# Reading a nanobody interface on a serine aminopeptidase S33 domain

The surface this nanobody covers is made mostly of loops, with a lysine contributed by a helix. It belongs to a serine aminopeptidase S33 domain-containing protein from Pseudomonadota. The structures are models, and computation alone decides whether a replacement strengthens, weakens or maintains binding.

Target sequence: MAERRKFTIPGPAGALEGVVHLPEGEPRAIAVVAHPLPIDGGTMDNKVVTTLTNTFVDLGCAAFRFNFRGVGGSAGEFTGGDGELDDLIAVAHFAYDQFGDLPLILSGFSFGGNVAARAAQSLKPRHLVLVGPAVHRFAAPMTELSSDMPHVAQETLLIHGEKDEIVSLADVLVWAAPQQFPVVVVPDTGHFFHKRLPLLASLVRRHFEGVAL

Starting nanobody: QVQLQQSGGGLVQAGGSLRLSCAASGRTFSIAVLGWFRQAPGKEREFVGGIAWAARSTTYADSVRGRFTISRDDAKATVYLQMNSLKPEDTAVYYCATNDEGALTDRPSFYDIWGQGTQVTVSS

Predicted structure:
């Protein structure tokens, strides 16, 4: 079992809490995983988030999951994306302080995918792994996001459920097409990958098979 | 493994108030969200409001905003729906619900654990 260590750091809006999962031996890379929309129940303990985190530690990453501002033990209040972007950047800087200048993987689910893609603009990770990312703003009961998801320059794995009723596959395909990278579509699968989490982990693992992190 | 037990409800005059309770038991540490729904005679089940535990935030349908308030008692693993300024159109069976995905949504199909329902009747 990979070792897990709780952390609390000073973030832009006060304390940020999280958990780092440590591989056996020296980490080969850092992974930071962003969780779905806080006001709709998203936390670092979301099953897609923990699946991604566990997969990255199995690949030899020091893998970070954390609560955005206003969630659990993290201070501050939800801002719709702008402050959450700053939170993710703060966690990435903490990871570099702890483990040195290792290759960075940014990852996120839903809202967290939007934030991760925005953070990639400045953090310039080696890889980006997005699951059901929120490419556009949502309507009720969800709050409108601060920004549409930007185009990305990084090597990107995007995994999406065919029957996702929260984030439209059509919208994701429109977002991806100008960038000319593929979207991995999982048939008969909703937004949360219910009964598909082992497949999700397998797809991420296979993507990195034989890849220098 | 989570079970939801509802209480409260009954008959009240228009303009009155009621408080519904939804007590969780079993693996209560796994509750990330709780939604309130209602079903009037001859209508589909509709979202009333809900709470996201970790974010400490509440959401309400437009039809009840300002009149209904959701609160919680963490020690008792109980969520309350305080209904004020009740109208005859609020007459319905009220349900609390949660899901294993930890997602607050206005779609009943995303919830797999439901309370037994509580009748609220508002007379004019």
């Amino acid at each position: 079992m990979a070792e897990r260590r709780k952390f609390t750091i000073p973030g832009p809006a006060g304390a940020l809490e999280g958990v780092v999962h440590l591989p056996e031996g020296e980490p080969r890379a850092i992974a930071v995983v962003a969780h779905p929309l806080p006001i709709d129940g998203g936390t670092m303990d979301n099953k897609v988030v923990t699946t991604l985190t566990n997969t990255f530690v199995d690949l030899g990453c020091a893998a970070f999951r954390f609560n955005f501002r206003g969630v659990g033990g993290s201070a501050g209040e939800f801002t719709g994306g702008d402050g959450e972007l700053d939170d993710l950047i703060a966690v990435a800087h903490f990871a570099y302080d702890q483990f040195g200048d290792l290759p960075l993987i940014l990852s996120g689910f839903s809202f967290g995918g939007n934030v991760a893609a925005r953070a990639a603009q400045s953090l310039k990770p080696r890889h980006l792994v997005l699951v059901g990312p929120a490419v556009h703003r949502f309507a009720a009961p969800m709050t409108e996001l601060s920004s549409d998801m930007p185009h990305v320059a990084q090597e990107t794995l995007l995994i999406h459920g065919e029957k996702d009723e929260i984030v439209s596959l059509a919208d994701v395909l429109v977002w991806a097409a100008p960038q000319q990278f593929p979207v991995v579509v999982v048939p008969d699968t909703g937004h949360f990958f219910h009964k598909r989490l082992p497949l999700l982990a397998s797809l991420v693992r296979r993507h990195f098979e034989g890849v220098a992190l | 493994q989570v079970q939801l037990q509802q209480s409260g409800g009954g008959l009240v005059q228009a303009g009155g108030s009621l408080r519904l309770s939804c007590a969780a038991s079993g693996r209560t540490f796994s509750i990330a969200v709780l939604g309130w729904f209602r079903q009037a005679p001859g209508k589909e089940r509709e979202f009333v409001g809900g709470i996201a535990w970790a974010a400490r935030s509440t959401t309400y349908a437009d039809s009840v905003r300002g009149r209904f308030t959701i609160s919680r008692d963490d020690a008792k693993a109980t969520v309350y729906l305080q209904m004020n300024s009740l109208k005859p159109e609020d007459t319905a069976v009220y349900y609390c619900a949660t899901n294993d995905e930890g997602a607050l949504t206005d779609r009943p199909s995303f919830y797999d654990i439901w309370g037994q329902g509580t009748q609220v009747t508002v007379s004019s």

Numbering runs sequentially along each chain and follows no antibody scheme. Initially, the binder's CDR2 loop meets target P38, I39 and G72, while CDR3 meets target D40, K47, E165, I166, F192 and H194. Each mutant is built from and compared with the working design, the best so far.

## Mutant 1

Q: What does L104I do in the binder's CDR3?

A: Predicted binding is weaker. Isoleucine keeps leucine's backbone hydrogen bond and packing with target D40, and binder S57 gains a hydrogen bond to the backbone of target I39. These contacts do not explain the loss, though branching nearer the backbone may suit the loop less well. L104 stays.

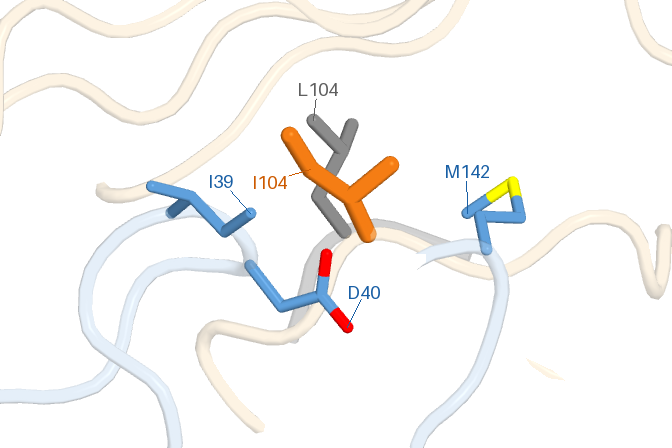
L104I beside target I39, D40 and M142, with the old side chain gray, the new one orange and target residues blue. Here and below, any dashes link polar atoms that lie close in one sampled model; the text counts only contacts that most of the models share.

## Mutant 2

Q: How does A55S in CDR2 fare together with E101Y in CDR3?

A: The score is about level. Serine trades alanine's packing on target P38 for a hydrogen bond to its backbone. Tyrosine still packs on target F192, rests against H194 instead of hydrogen-bonding to it, and adds a backbone hydrogen bond to N46. Binder F110 also gains packing on target E165. Neither replacement is kept.

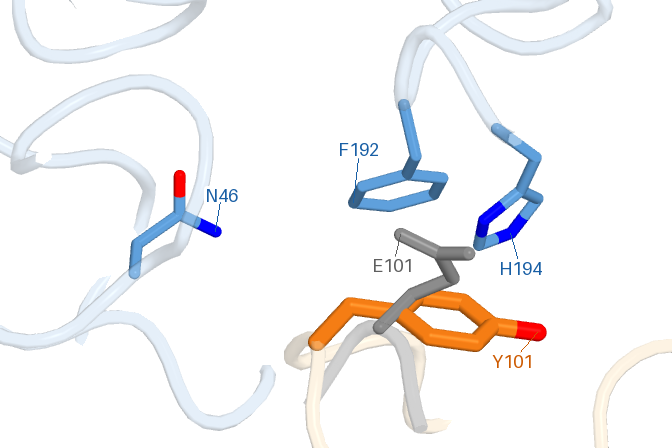
E101Y with target N46, F192 and H194.

## Mutant 3

Q: What follows from the neighboring CDR2 replacements A55L and R56L?

A: The mutant scores far below the working design, and the model cannot place it reliably. Previously, A55 packed on target P38, while R56 only grazed target G70 and G72. Crowding at 55 or loss of charge at 56 could be responsible, but this pair cannot separate them. Both are discarded.

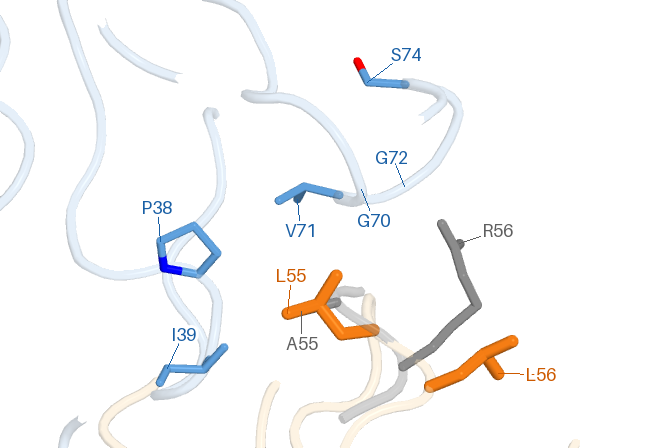
A55L and R56L, laid onto the earlier design's pose, near target P38, I39, G70, V71 and G72.

## Mutant 4

Q: What is the effect of an aromatic ring in CDR3, through L104F?

A: The predicted effect is negative. Phenylalanine still packs on target D40, but leucine's backbone hydrogen bond to that residue disappears. Accommodating the rigid ring may shift the binder's main chain. Leucine remains.

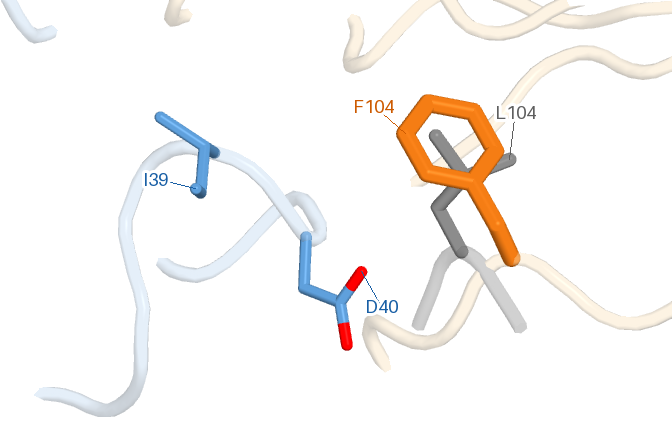
L104F with target I39 and D40.

## Mutant 5

Q: How does E101Y perform alone?

A: Predicted binding is essentially unchanged. Tyrosine preserves glutamate's packing on target F192 and hydrogen bond to H194, adding packing on H194 and a backbone hydrogen bond to N46. Binder R107 gains a hydrogen bond to the backbone of target E165, and binder F110 packs on that residue. The extra contacts bring no clear advantage, so E101 stays. Comparison with mutant 2 suggests A55S was roughly neutral there.

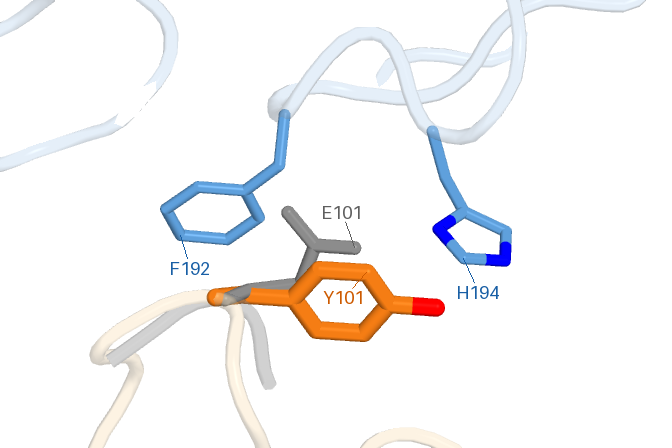
E101Y with target F192 and H194.

## Mutant 6

Q: What happens with A52F in CDR2?

A: This is computed to be highly unfavorable. Alanine packs its methyl group on target I39, whereas the phenylalanine mutant has no dependable binding position. A ring probably needs more room than this spot offers. A52 is retained.

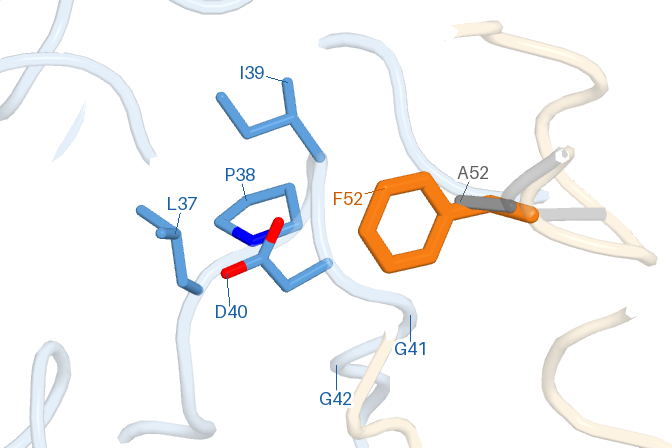
A52F, laid onto the earlier design's pose, near target P38, I39, D40 and G41.

## Mutant 7

Q: How does A55V compare with the working design?

A: It is far inferior by the score. Valine keeps alanine's packing on target P38 and also reaches V71, while binder R107 and F110 gain contacts with target E165. The contacts alone do not account for the drop. A branched side chain may be too wide to sit comfortably against these loops, and the replacement is dropped.

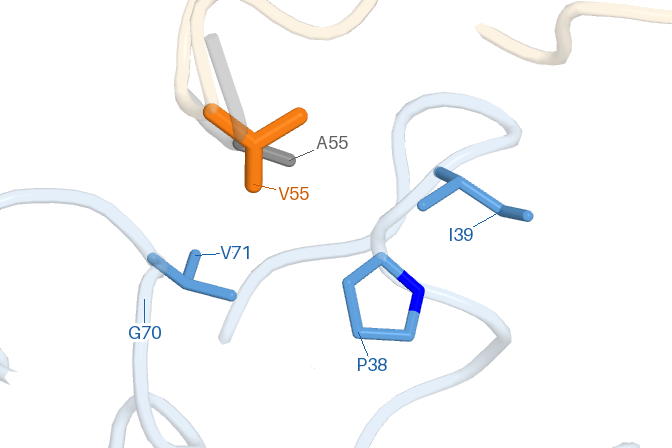
A55V with target P38, I39, G70 and V71.

## Mutant 8

Q: What does the aliphatic replacement A52I do?

A: Predicted binding is much weaker, and no trustworthy arrangement emerges to replace alanine's contact with target I39. Isoleucine would seem a good chemical match for another isoleucine. Together with A52F, however, this result suggests that space is the constraint. Alanine stays.

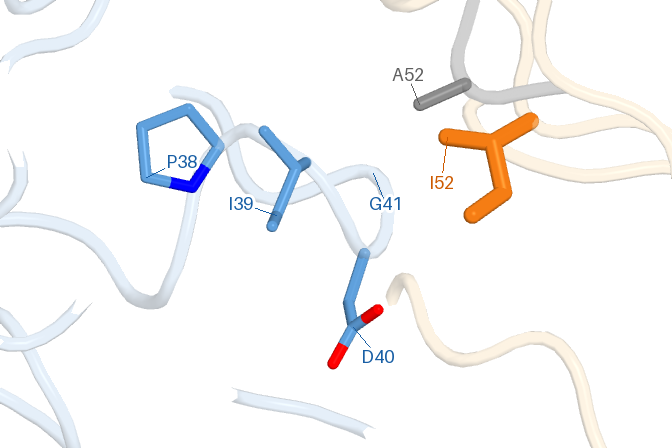
A52I with target P38, I39, D40 and G41.

## Mutant 9

Q: What comes of A54P in CDR2?

A: The predicted effect is strongly negative, and the binder's placement becomes uncertain. The backbone of A54 hydrogen-bonds to that of target G72. Proline lacks an amide hydrogen and restricts backbone angles, and either feature could disrupt this pairing. A54 is kept.

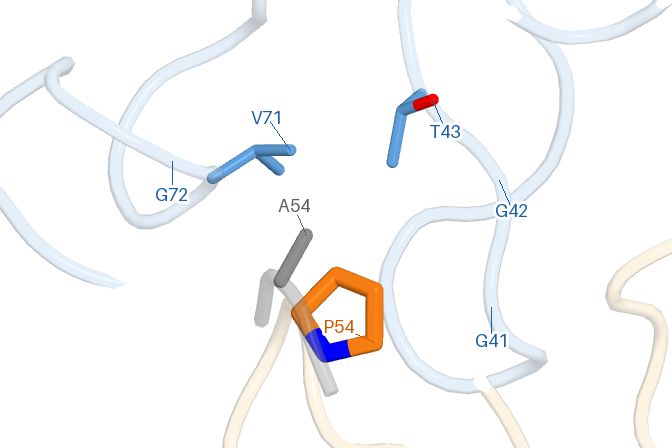
A54P with target G41, G42, T43, V71 and G72.

## Mutant 10

Q: How does F29S in CDR1 combine with A55S in CDR2?

A: The pair scores above the working design and takes its place. Position 29 has no stable target contact before or after. S55 exchanges packing on target P38 for a hydrogen bond to its backbone, and binder E101 gains a backbone hydrogen bond to target N46. A small hydroxyl plausibly suits the tight site at 55, but F29S could act indirectly through loop shape, so neither earns sole credit.

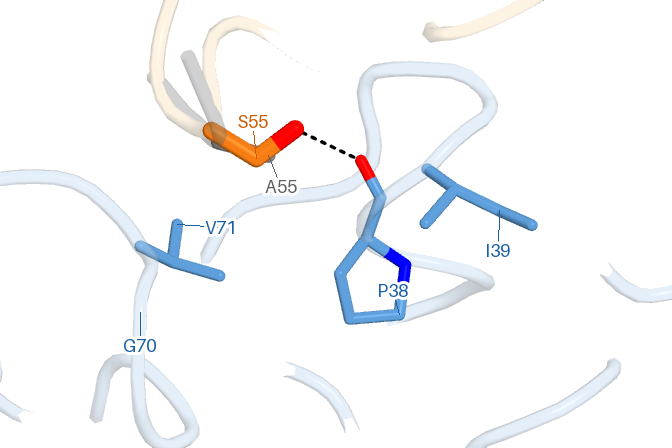
A55S with target P38, I39, G70 and V71.

## Mutant 11

Q: What results when L104G removes a CDR3 side chain?

A: The change is computed to be unfavorable. Packing on target D40 vanishes, and the backbone-to-backbone pairing gives way to a different hydrogen bond from glycine's backbone to D40. Binder T105 also picks up hydrogen bonds to D40, apparently without compensating. Since isoleucine and phenylalanine also fall short, leucine's particular shape seems to matter, and it stays.

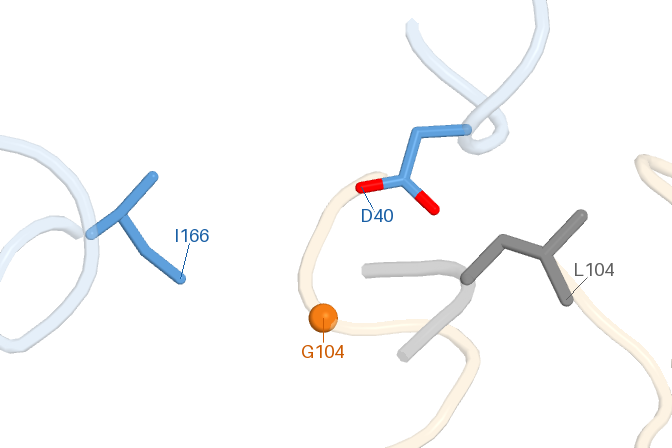
L104G with target D40 and I166, the old binder laid onto the new pose.

## Mutant 12

Q: What happens when E101Q exchanges an acid for an amide?

A: The score holds roughly steady. Glutamine keeps the backbone hydrogen bond to target N46 and the packing on F192, but loses the hydrogen bond to H194. Neither that bond nor the negative charge appears essential. The working design is unchanged.

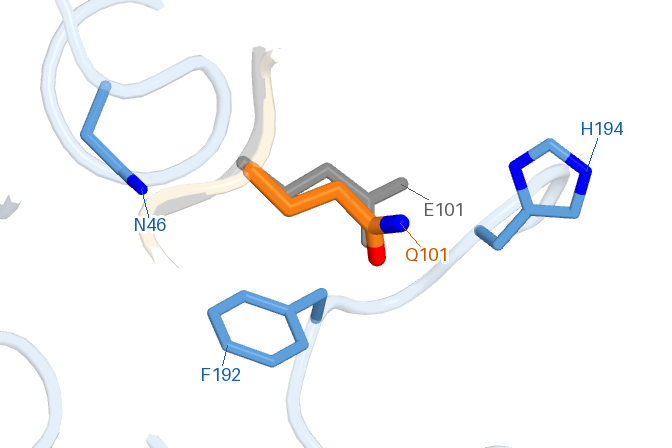
E101Q with target N46, F192 and H194.

## Mutant 13

Q: How does F110L in CDR3 affect the design?

A: Predicted binding falls sharply. Phenylalanine packs on target E165 and F192, while leucine reaches only E165. Binder F47 and T59 gain packing on target M142, yet this apparently cannot replace the meeting of aromatic rings. F110 remains.

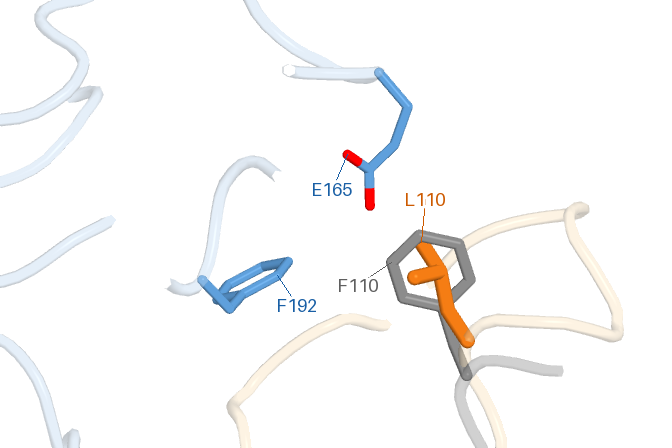
F110L with target E165 and F192.

## Mutant 14

Q: What does E101Y do now that the binder carries S29 and S55?

A: The mutant is superior by the score and becomes the working design. The backbone hydrogen bond to target N46 and packing on F192 persist, while packing on H194 replaces the hydrogen bond to it. Tyrosine offers a broad face to these target rings. The contacts do not show why it was neutral earlier, but its value seems to depend on the surrounding sequence.

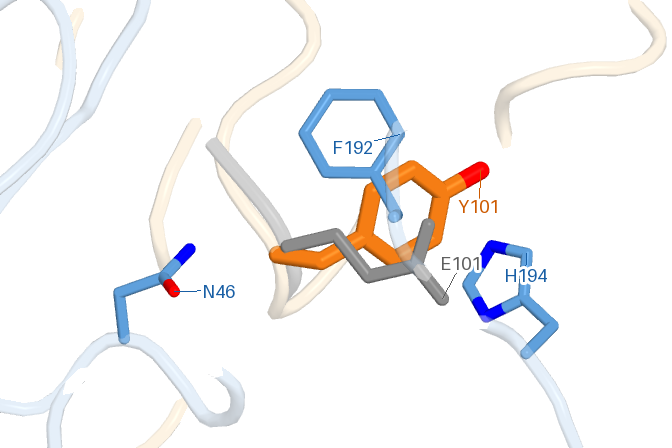
E101Y with target N46, F192 and H194.

## Mutant 15

Q: What is the result of S57Y in CDR2?

A: Predicted binding is stronger, and Y57 joins the working design. Both serine and tyrosine pack on target I39, so the partner is the same. The ring probably covers more of that hydrophobic side chain, from a position with more room than 52.

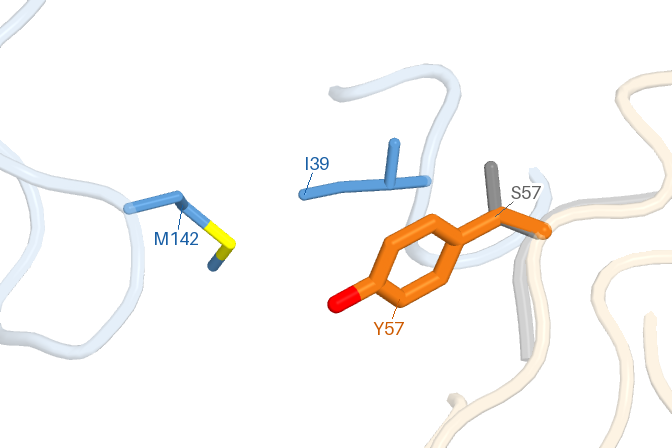
S57Y with target I39 and M142.

## Mutant 16

Q: How do V33Y in CDR1 and D100E in CDR3 fare together?

A: They score far below the working design. Valine only brushes target D40 and G41, whereas tyrosine packs on D40. Glutamate preserves aspartate's salt bridge with target K47, and binder Y101 gains a hydrogen bond to target H194. The contacts offer no clear cause, and either larger side chain might strain the fit. Neither is carried forward.

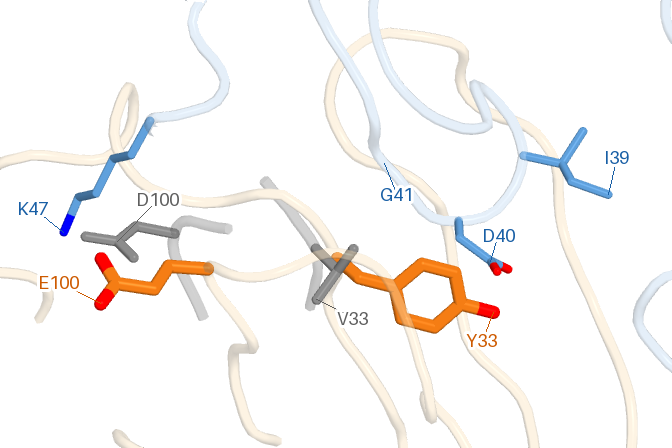
V33Y and D100E with target I39, D40, G41 and K47.

## Mutant 17

Q: What follows from Y57R in CDR2 with L104Y in CDR3?

A: The predicted effect is severely negative, with no reliable model of the complex. Before the change, Y57 packed on target I39, and L104 packed on and hydrogen-bonded with D40. Arginine puts charge beside a hydrophobic partner, while tyrosine adds a ring where phenylalanine scored lower. Either could contribute, and both are rejected.

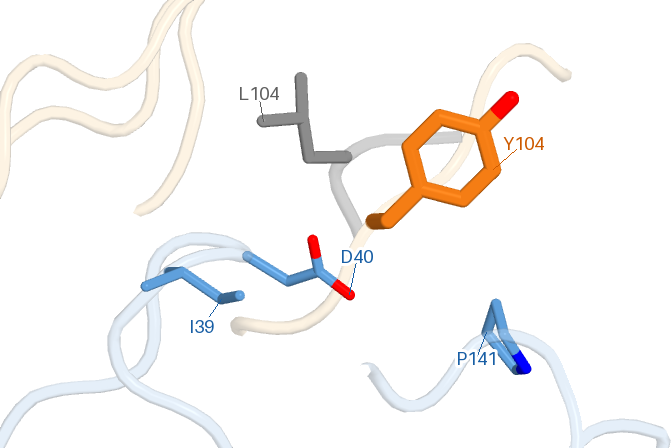
L104Y with target I39, D40 and P141.

## Mutant 18

Q: What does S55W do in CDR2?

A: Tryptophan is computed to be very unfavorable, leaving the binding position unresolved. It removes the hydroxyl that hydrogen-bonds to the backbone of target P38 and adds considerable bulk. Crowding would fit the valine and leucine mutants here as well. S55 stays.

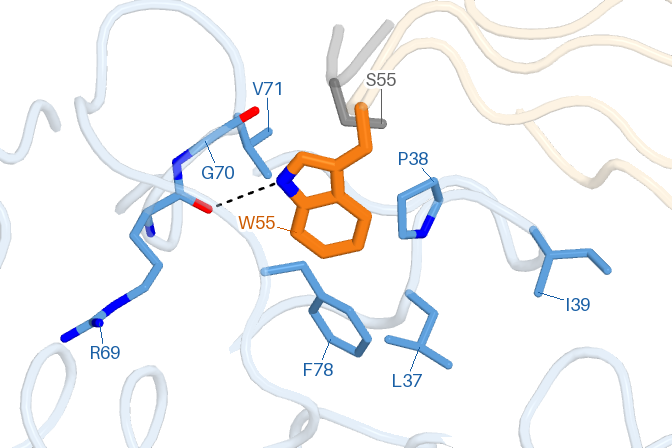
S55W with target P38, I39, G70, V71 and F78.

## The final design

The best design is mutant 15, which carries F29S, A55S, S57Y and E101Y. It scores far above the starting nanobody, and its interface is predicted with confidence.

Final sequence: QVQLQQSGGGLVQAGGSLRLSCAASGRTSSIAVLGWFRQAPGKEREFVGGIAWASRYTTYADSVRGRFTISRDDAKATVYLQMNSLKPEDTAVYYCATNDYGALTDRPSFYDIWGQGTQVTVSS

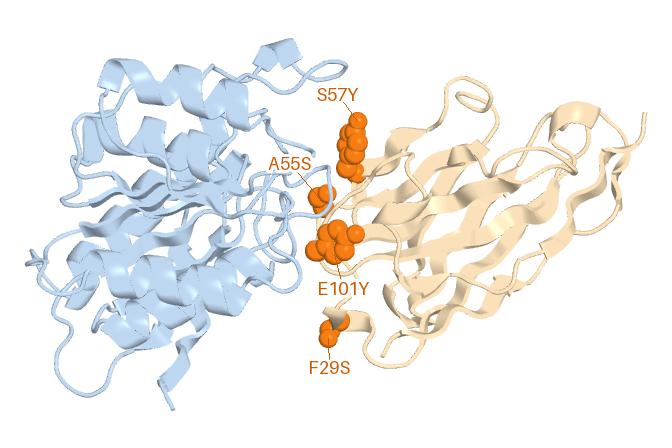
The whole final complex, with the target pale blue, the binder pale orange and side chains that differ from the start as orange spheres.

## What this target wants from a binder

In CDR2, the predictions favor small residues close to the target's loops: alanine at 52 against I39, a backbone at 54 that can pair with G72, and serine or alanine at 55 beside P38. Binder position 57 is the place for a larger group, with tyrosine lying on target I39.

In CDR3, they favor Y101 against target F192 and H194, at least alongside S29 and S55, and F110 against target E165, I166 and F192. Leucine is the preferred residue tested at 104, packing on target D40 and pairing with its backbone. Binder D100 supplies a salt bridge to target K47, and binder A103 contacts target D40 and F192, though neither is tested alone.

The predictions argue against bulk or branching at binder positions 52 and 55, proline at 54, reshaping L104 and removing the ring at 110. Added contacts count for little by themselves, since several mutants gain them and still score lower.